Refining a Minibinder for a Dabb Family Protein

The starting design is a helical minibinder of 94 residues, set against a Dabb family protein from Betaproteobacteria. All structures and changes in binding described here are computed, and none has been checked by experiment.

Target sequence: MAIKHIVLVKFNGEASEGKIAELSKAFAELQFKIKGITAFEAGVNESPEGLNRGLTHAFVMSFVDGAARDAYLPHEQHQAFVSNLKPYLDDVLVVDYSL

Starting binder sequence: GFSRKKLEEAKEVLEDSIEELEELIEEAEDDEERAALEDAYDDIVWFLMNFKNVVADDDLIEYMIEGFKEYMENNPIPEYSRKALERFIEILER

This is the structural model for those sequences.
């Protein structure tokens, strides 16, 4: 079963626009470095309903299956990315589901 | 940039590899040979899925090429996968 991995974040005041662009690019590049990631997309919230709970950026990563998602979580390159991202976050919400 | 003909030629390398690997896996005589071919099959499918997702954006194609080169450098991969990916990249970089 393919997996969608949805990450919604709120960046803190240490995150310049340039840093956000850098982190977004680094996140996207994982799809070419970690086997089993099959798609990536990202965007800034533009929903007008005000229901985003302060989360401003969405990142959606697709995996070929649950085993690929499970291998991704402890993967060295993913962990390095998380270490670079985490200092710039005020909040994060993660949802995974099977297709 | 990447011409439509070049992109189609590169895609065909991966698609032809998938068809060939399907036959080789079916014909494999022992479990070790079959497992190695299945690893290669999984690699090629992964390369193709990523390529299909980035094909319309030259910057993303370039990022993919560099990422796949890094993947080959940092991981032991089947010989079949390496040869197919090298040919794929060669076509794109002409």
């Amino acid at each position: 079963m393919a997996i969608k991995h949805i990450v919604l974040v709120k960046f803190n005041g240490e995150a310049s626009e340039g840093k956000i662009a850098e982190l977004s690019k680094a996140f996207a590049e994982l799809q070419f470095k970690i086997k089993g990631i099959t798609a990536f997309e990202a965007g800034v919230n533009e929903s007008p309903e005000g229901l985003n709970r302060g989360l401003t950026h969405a990142f959606v990563m697709s995996f070929v299956d649950g085993a690929a998602r499970d291998a991704y979580l402890p993967h060295e390159q993913h962990q390095a990315f998380v270490s670079n991202l985490k200092p710039y976050l005020d909040d994060v919400l993660v949802v995974d589901y099977s297709l | 940039g990447f011409s439509r003909k070049k992109l189609e030629e590169a895609k065909e390398v991966l698609e032809d590899s998938i068809e060939e690997l399907e036959e080789l896996i079916e014909e494999a005589e022992d479990d070790e040979e079959r497992a190695a071919l299945e690893d290669a099959y999984d690699d090629i499918v992964w390369f193709l899925m990523n390529f299909k997702n980035v094909v319309a954006d030259d910057d993303l194609i370039e990022y993919m090429i560099e990422g796949f080169k890094e993947y080959m450098e940092n991981n032991p991969i089947p010989e079949y996968s390496r040869k197919a990916l090298e040919r794929f990249i060669e076509i794109l970089e002409r």

The binder's second and third helices cover a stretch of the target that runs from a helix (K25 to K33) through a loop (I34 to I37) into a strand (T38, A39). Binder residues W46, N50, V54, Y63, M64 and F68 surround target F32. Binder D43 and E70 form salt bridges with target K35 and K33, respectively, while W46, N50 and N53 hydrogen-bond to the target's backbone.

Each step makes replacements in the binder and compares the result with the incumbent, the best design so far.

Step 1. The binder with W46S and F68M should bind the target far less avidly than the incumbent. In helix 2, W46 lies across target F32, I34, K35 and G36 and hydrogen-bonds to the backbone of I37, while F68 in helix 3 touches F32. The variant cannot be placed reliably on the target. Serine is much too small to cover the same surface, a likely cause, though the loss of the ring at 68 may contribute.

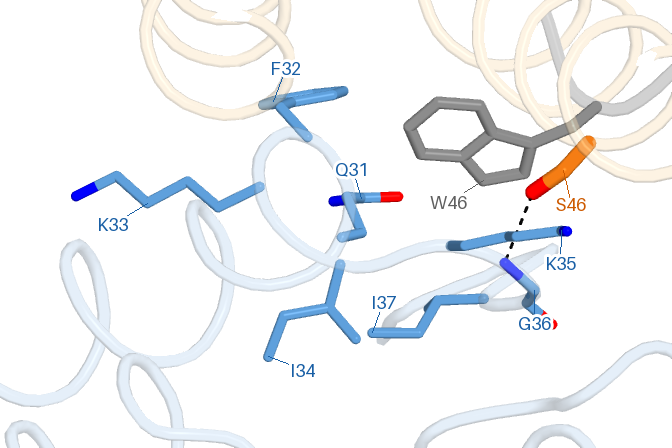
W46S beside target Q31 to I37, with the old side chain in gray, the new one in orange and the target's residues in blue. In every panel, a dashed line is a polar contact in that particular model; the text counts only contacts that most of the models share.

Step 2. The predicted effect of G67V on binding is strongly negative. G67, in helix 3, only grazes target F32, and with valine there the complex has no dependable model. Glycine probably leaves room for the helix to approach the target ring, room that a branched side chain would take up.

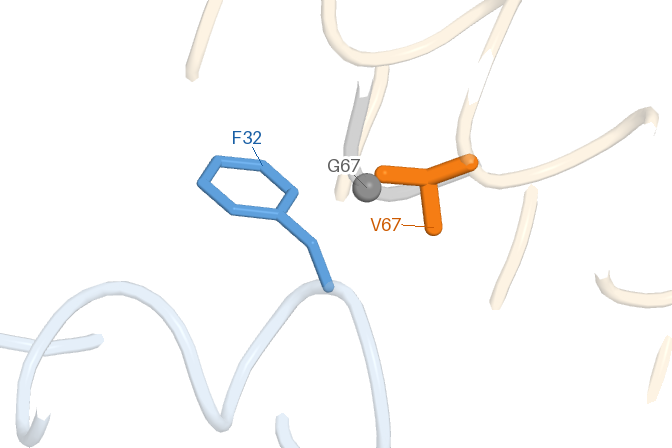
G67V with target F32.

Step 3. As for D43Q and W46M, the binder is predicted to end up binding much worse. No clear binding mode emerges. Glutamine lacks the charge that pairs D43 with target K35, and methionine, though hydrophobic, has neither tryptophan's broad face nor its hydrogen-bonding NH. Either loss could be responsible.

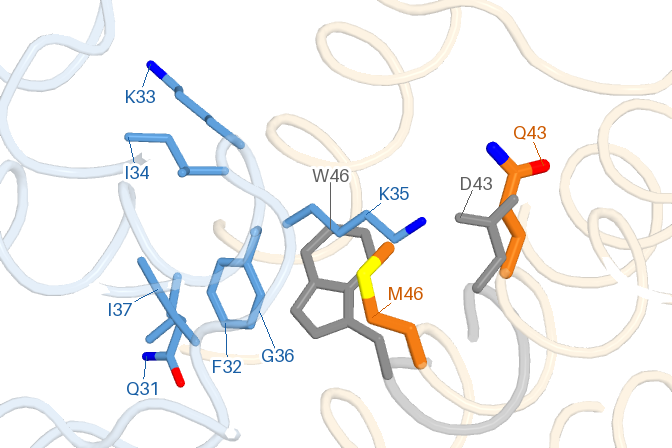
W46M and D43Q along target Q31 to I37.

Step 4. The binder with F68W should bind more avidly than the incumbent. Tryptophan rests against target F32 as phenylalanine did, and binder N50 gains a hydrogen bond to the backbone of target Q31. The larger ring plausibly fills the space beside F32 more completely. This variant becomes the incumbent.

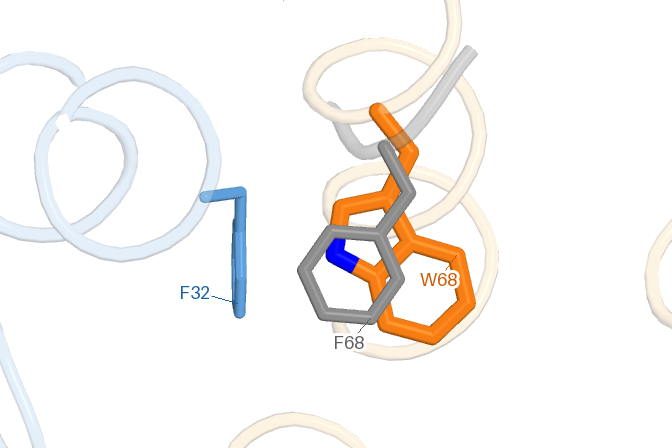
F68W next to target F32.

Step 5. The effect of E70D and Y71D is computed to be sharply negative. In helix 3, E70 lies along target K33, forms a salt bridge with it and hydrogen-bonds to Q77, while Y71 leans on K35. The variant finds no convincing placement. Extra acid near lysines might seem attractive, but aspartate has a shorter reach than glutamate, offers little surface for a lysine's hydrocarbon stem and is a poor helix former.

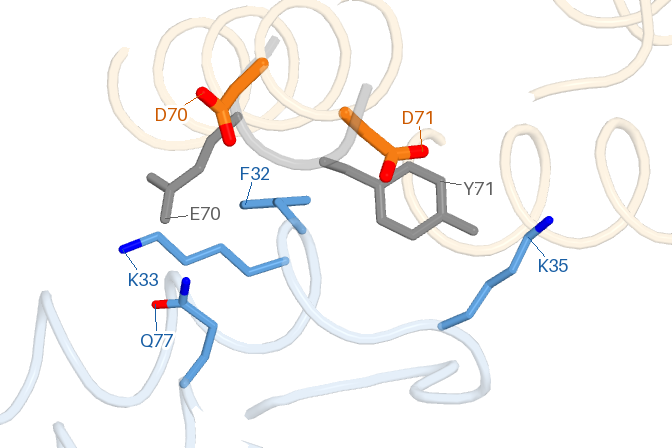
E70D and Y71D with target F32, K33, K35 and Q77.

Step 6. As for N53Y and Y71D, the binder is expected to end up binding far worse. Its position on the target becomes uncertain. The replacements remove both the helix 2 amide that hydrogen-bonds to the backbone of target T38 and the ring that meets K35. Y71D is shared with step 5, which makes it a suspect without clearing N53Y.

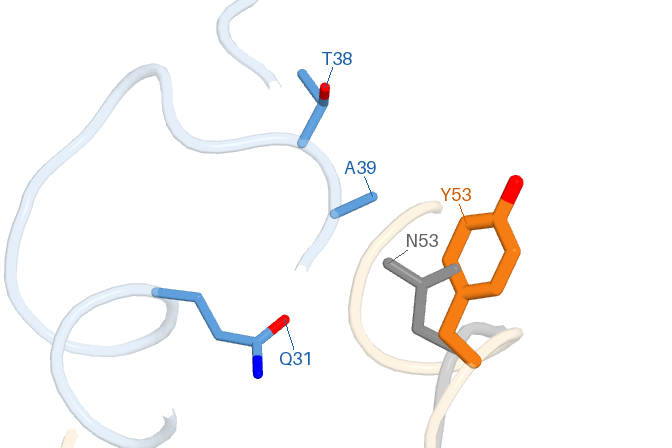
N53Y, with the variant laid onto the earlier design's pose, near target Q31, T38 and A39.

Step 7. The binder with M64L and G67K should bind much less avidly than the incumbent. M64 contacts target F32, and G67 skims F32 and K33; no trustworthy arrangement is found once they are replaced. Crowding at 67 would agree with step 2, and lysine also brings a positive charge toward target K33. The share owed to M64L is unknown.

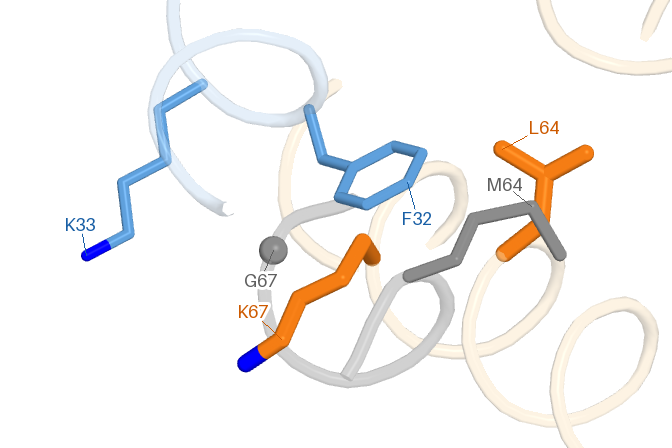
G67K and M64L with target F32 and K33.

Step 8. The modelled effect of E70F and Y71L is negative. F70 lies against target K33 and Q77 but can make neither the salt bridge nor the hydrogen bond. L71 gives up tyrosine's contact with K35 and only brushes F32 and K33, and binder N50 loses its bond to target Q31. The new hydrophobic contact apparently does not make up for these losses.

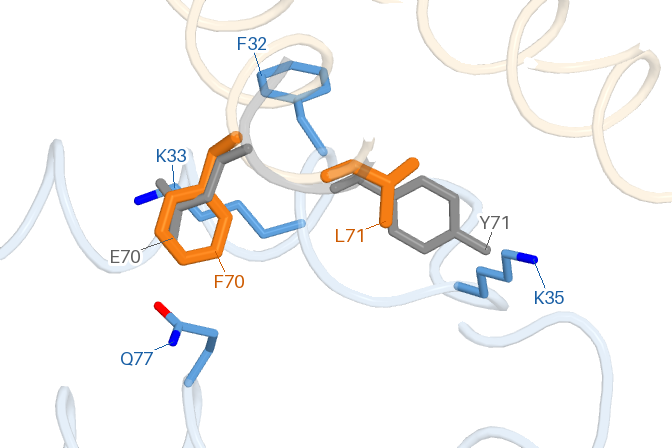
E70F and Y71L with target F32, K33, K35 and Q77.

Step 9. As for L60N and M64E, the binder is predicted to end up binding considerably worse. Both helix 3 residues border target F32, L60 lightly and M64 more closely, and the variant has no well-defined place on the target. An amide and an acid are probably poor substitutes for nonpolar side chains around an aromatic ring.

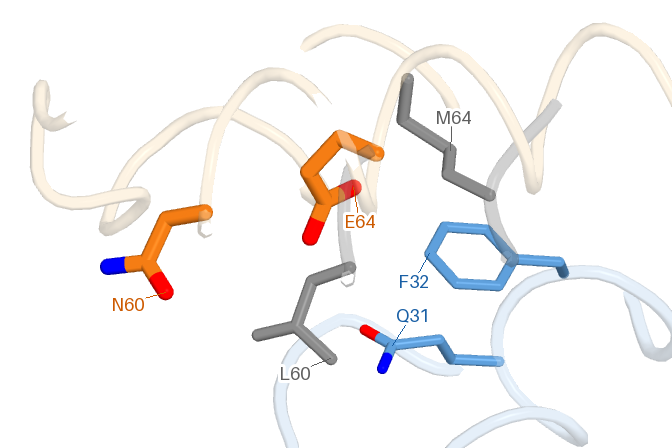
M64E and L60N near target Q31 and F32.

Step 10. The binder with D39N and Y63M should bind more avidly than the incumbent. In helix 3, Y63 by now rests only on target K25, whereas M63 reaches K25, A28, E29 and F32, perhaps because a flexible chain follows the target helix better than a rigid ring. In helix 2, D39 hardly meets target K35, but N39 hydrogen-bonds to it through the binder's backbone. Binder Y71 adds contact with target K33, while N50 loses its bond to Q31. Neither replacement can be credited alone, and both pass into the new incumbent.

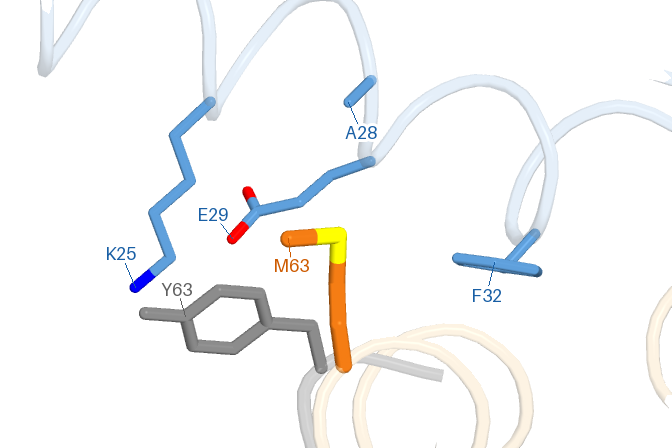
Y63M with target K25, A28, E29 and F32.

Step 11. The predicted effect of A56F is negative. This binder loop position makes no lasting contact with the target as either residue. Elsewhere, binder N53 gains contact with target A39 and Y71 loses contact with K33. The bulky ring may shift the neighbouring helices, but the contacts give no firm explanation.

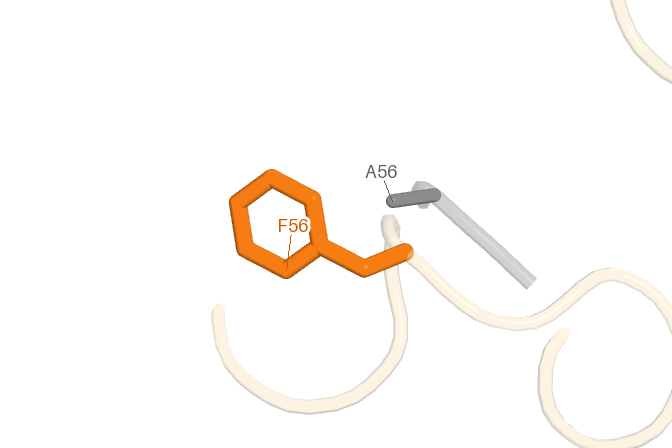
A56F, with no target residue near enough to be drawn.

Step 12. As for W46N and M64Y, the binder is expected to end up binding far worse. The complex again cannot be modelled with any assurance. Asparagine can donate a hydrogen bond but cannot span target F32 and the loop as W46 does, and tyrosine may be too bulky for the place M64 occupies beside F32.

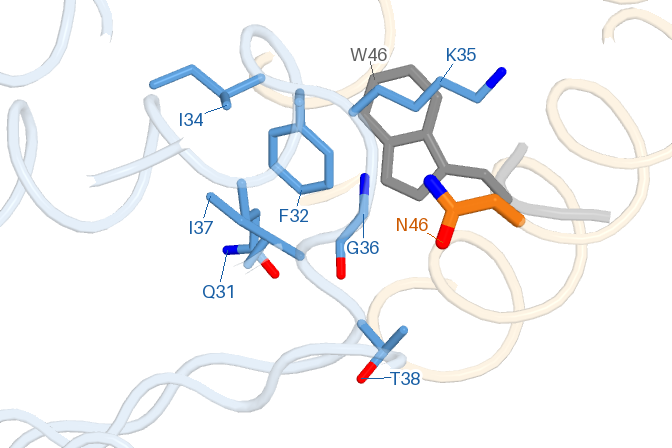
W46N, with the variant laid onto the earlier design's pose, beside target Q31, F32 and I34 to T38.

Step 13. The binder with M49A and M72R should bind more avidly than the incumbent. Alanine keeps the helix 2 contact with target T38, and position 72 in helix 3 stays out of steady contact before and after. Binder W46 gains a hydrogen bond to the backbone of target Q31, while M63 loses touch with A28. A smaller residue at 49 may let helix 2 settle differently, but an indirect effect of R72 is also possible. Both are carried forward.

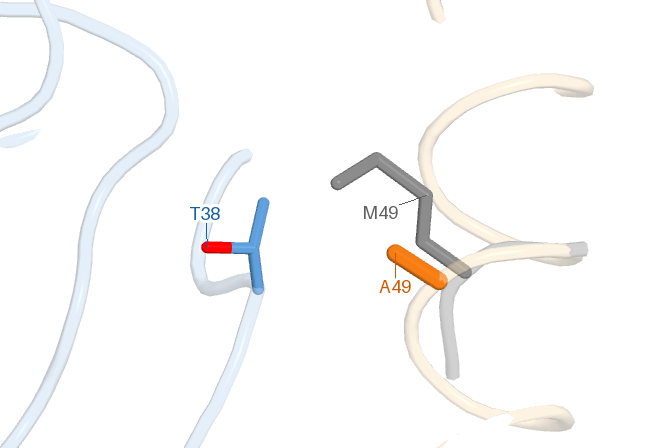
M49A next to target T38.

Step 14. The computed effect of D43S and L60V is strongly negative. Serine cannot maintain the salt bridge to target K35, and valine shortens a side chain at the edge of F32. No reliable complex results. The outcome echoes step 3, which also removes the charge at 43, and step 9, which also replaces L60.

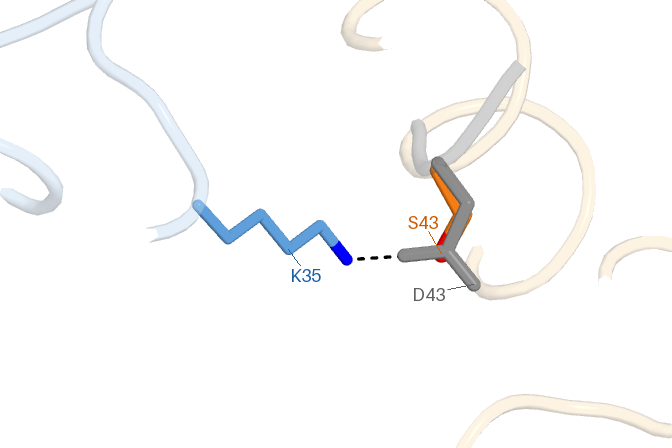
D43S with target K35.

Step 15. As for K11I and L60S, the binder is predicted to end up binding much worse. Position 11 in helix 1 has no regular contact with the target either way, and S60 grazes target F32 just as leucine did. Binder W46 loses its bond to target Q31, but the contacts hardly explain so large a drop. Leucine may support the binder's own fold, which would also fit steps 9 and 14.

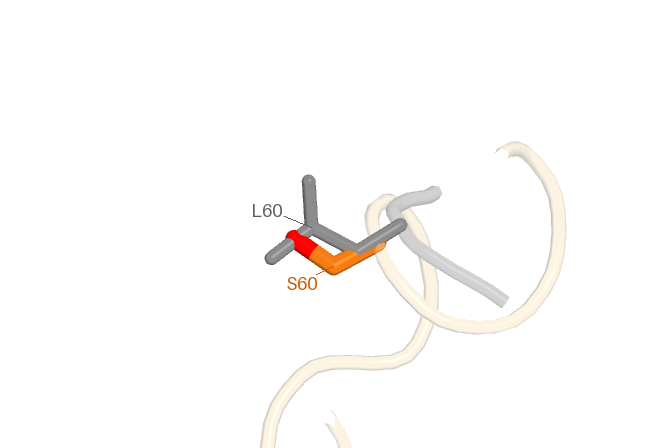
L60S, with no target residue close enough to show.

Step 16. The binder with D30S and F51A should bind about as avidly as the incumbent. Neither the loop position 30 nor the helix 2 position 51 engages the target steadily, before or after. Binder W46 gains contact with target K33 as Y71 loses it, and W68 forms a backbone-to-backbone hydrogen bond with target F32. These shifts bring no clear predicted gain, so the incumbent stays.

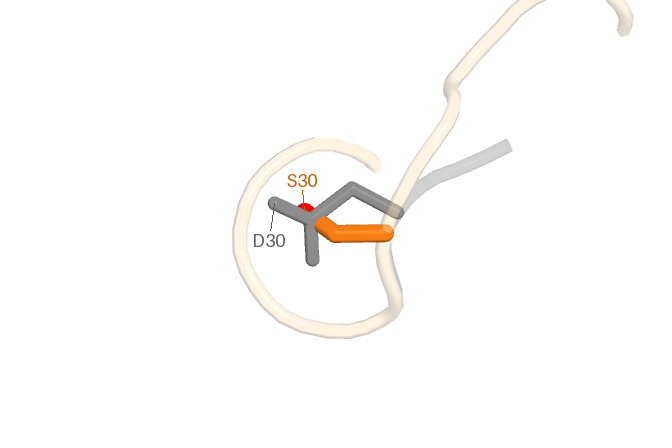
D30S, with no target residue within drawing range.

Step 17. The predicted effect of K6Q is negative. Neither residue at this helix 1 position keeps contact with the target, so the contacts do not explain the result. Losing the charge might affect the binder's own structure.

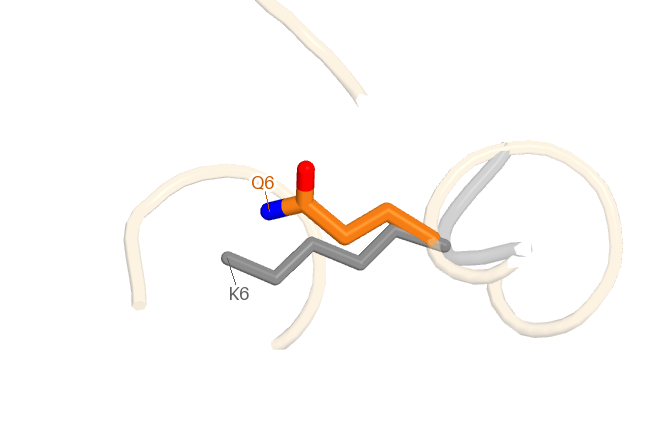
K6Q, with no target residue near enough to appear.

The best design overall is the one from step 13, carrying D39N, M49A, Y63M, F68W and M72R. It is predicted to bind far better than the starting design, through a confidently modelled interface. In that model, binder N39 also hydrogen-bonds to target K35 with its side chain, and N53 touches target A39.

Final binder sequence: GFSRKKLEEAKEVLEDSIEELEELIEEAEDDEERAALENAYDDIVWFLANFKNVVADDDLIEMMIEGWKEYRENNPIPEYSRKALERFIEILER

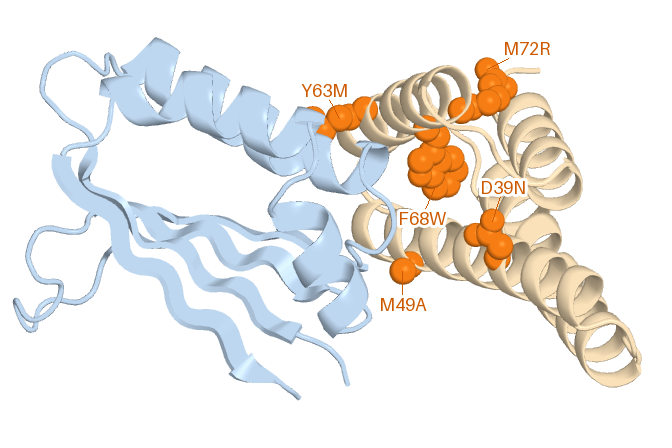
The whole final complex, with the target in pale blue, the binder in pale orange and the side chains that differ from the start as orange spheres.

The predictions favor a binder that encloses target F32 in a close-fitting, mostly nonpolar pocket: tryptophans at 46 and 68, methionines at 63 and 64, valine at 54 and leucine at 60 on the rim, with glycine at 67 leaving room. W46 also covers the target loop and joins N50 and N53 in hydrogen-bonding to the target's backbone, while alanine suffices at 49 against target T38. For the target's lysines, the models favor D43 and N39 at K35, the long acid E70 at K33 and Q77, and the ring of Y71 against both lysines.

The same predictions argue against shrinking W46, adding bulk at 67, putting polar residues at 60 or 64, and giving up the salt bridges or Y71. Of these warnings, only the one at 67 rests on a lone replacement; the others are inferred from pairs. Positions outside the interface also need care, since A56F and K6Q each weaken predicted binding without steadily touching the target.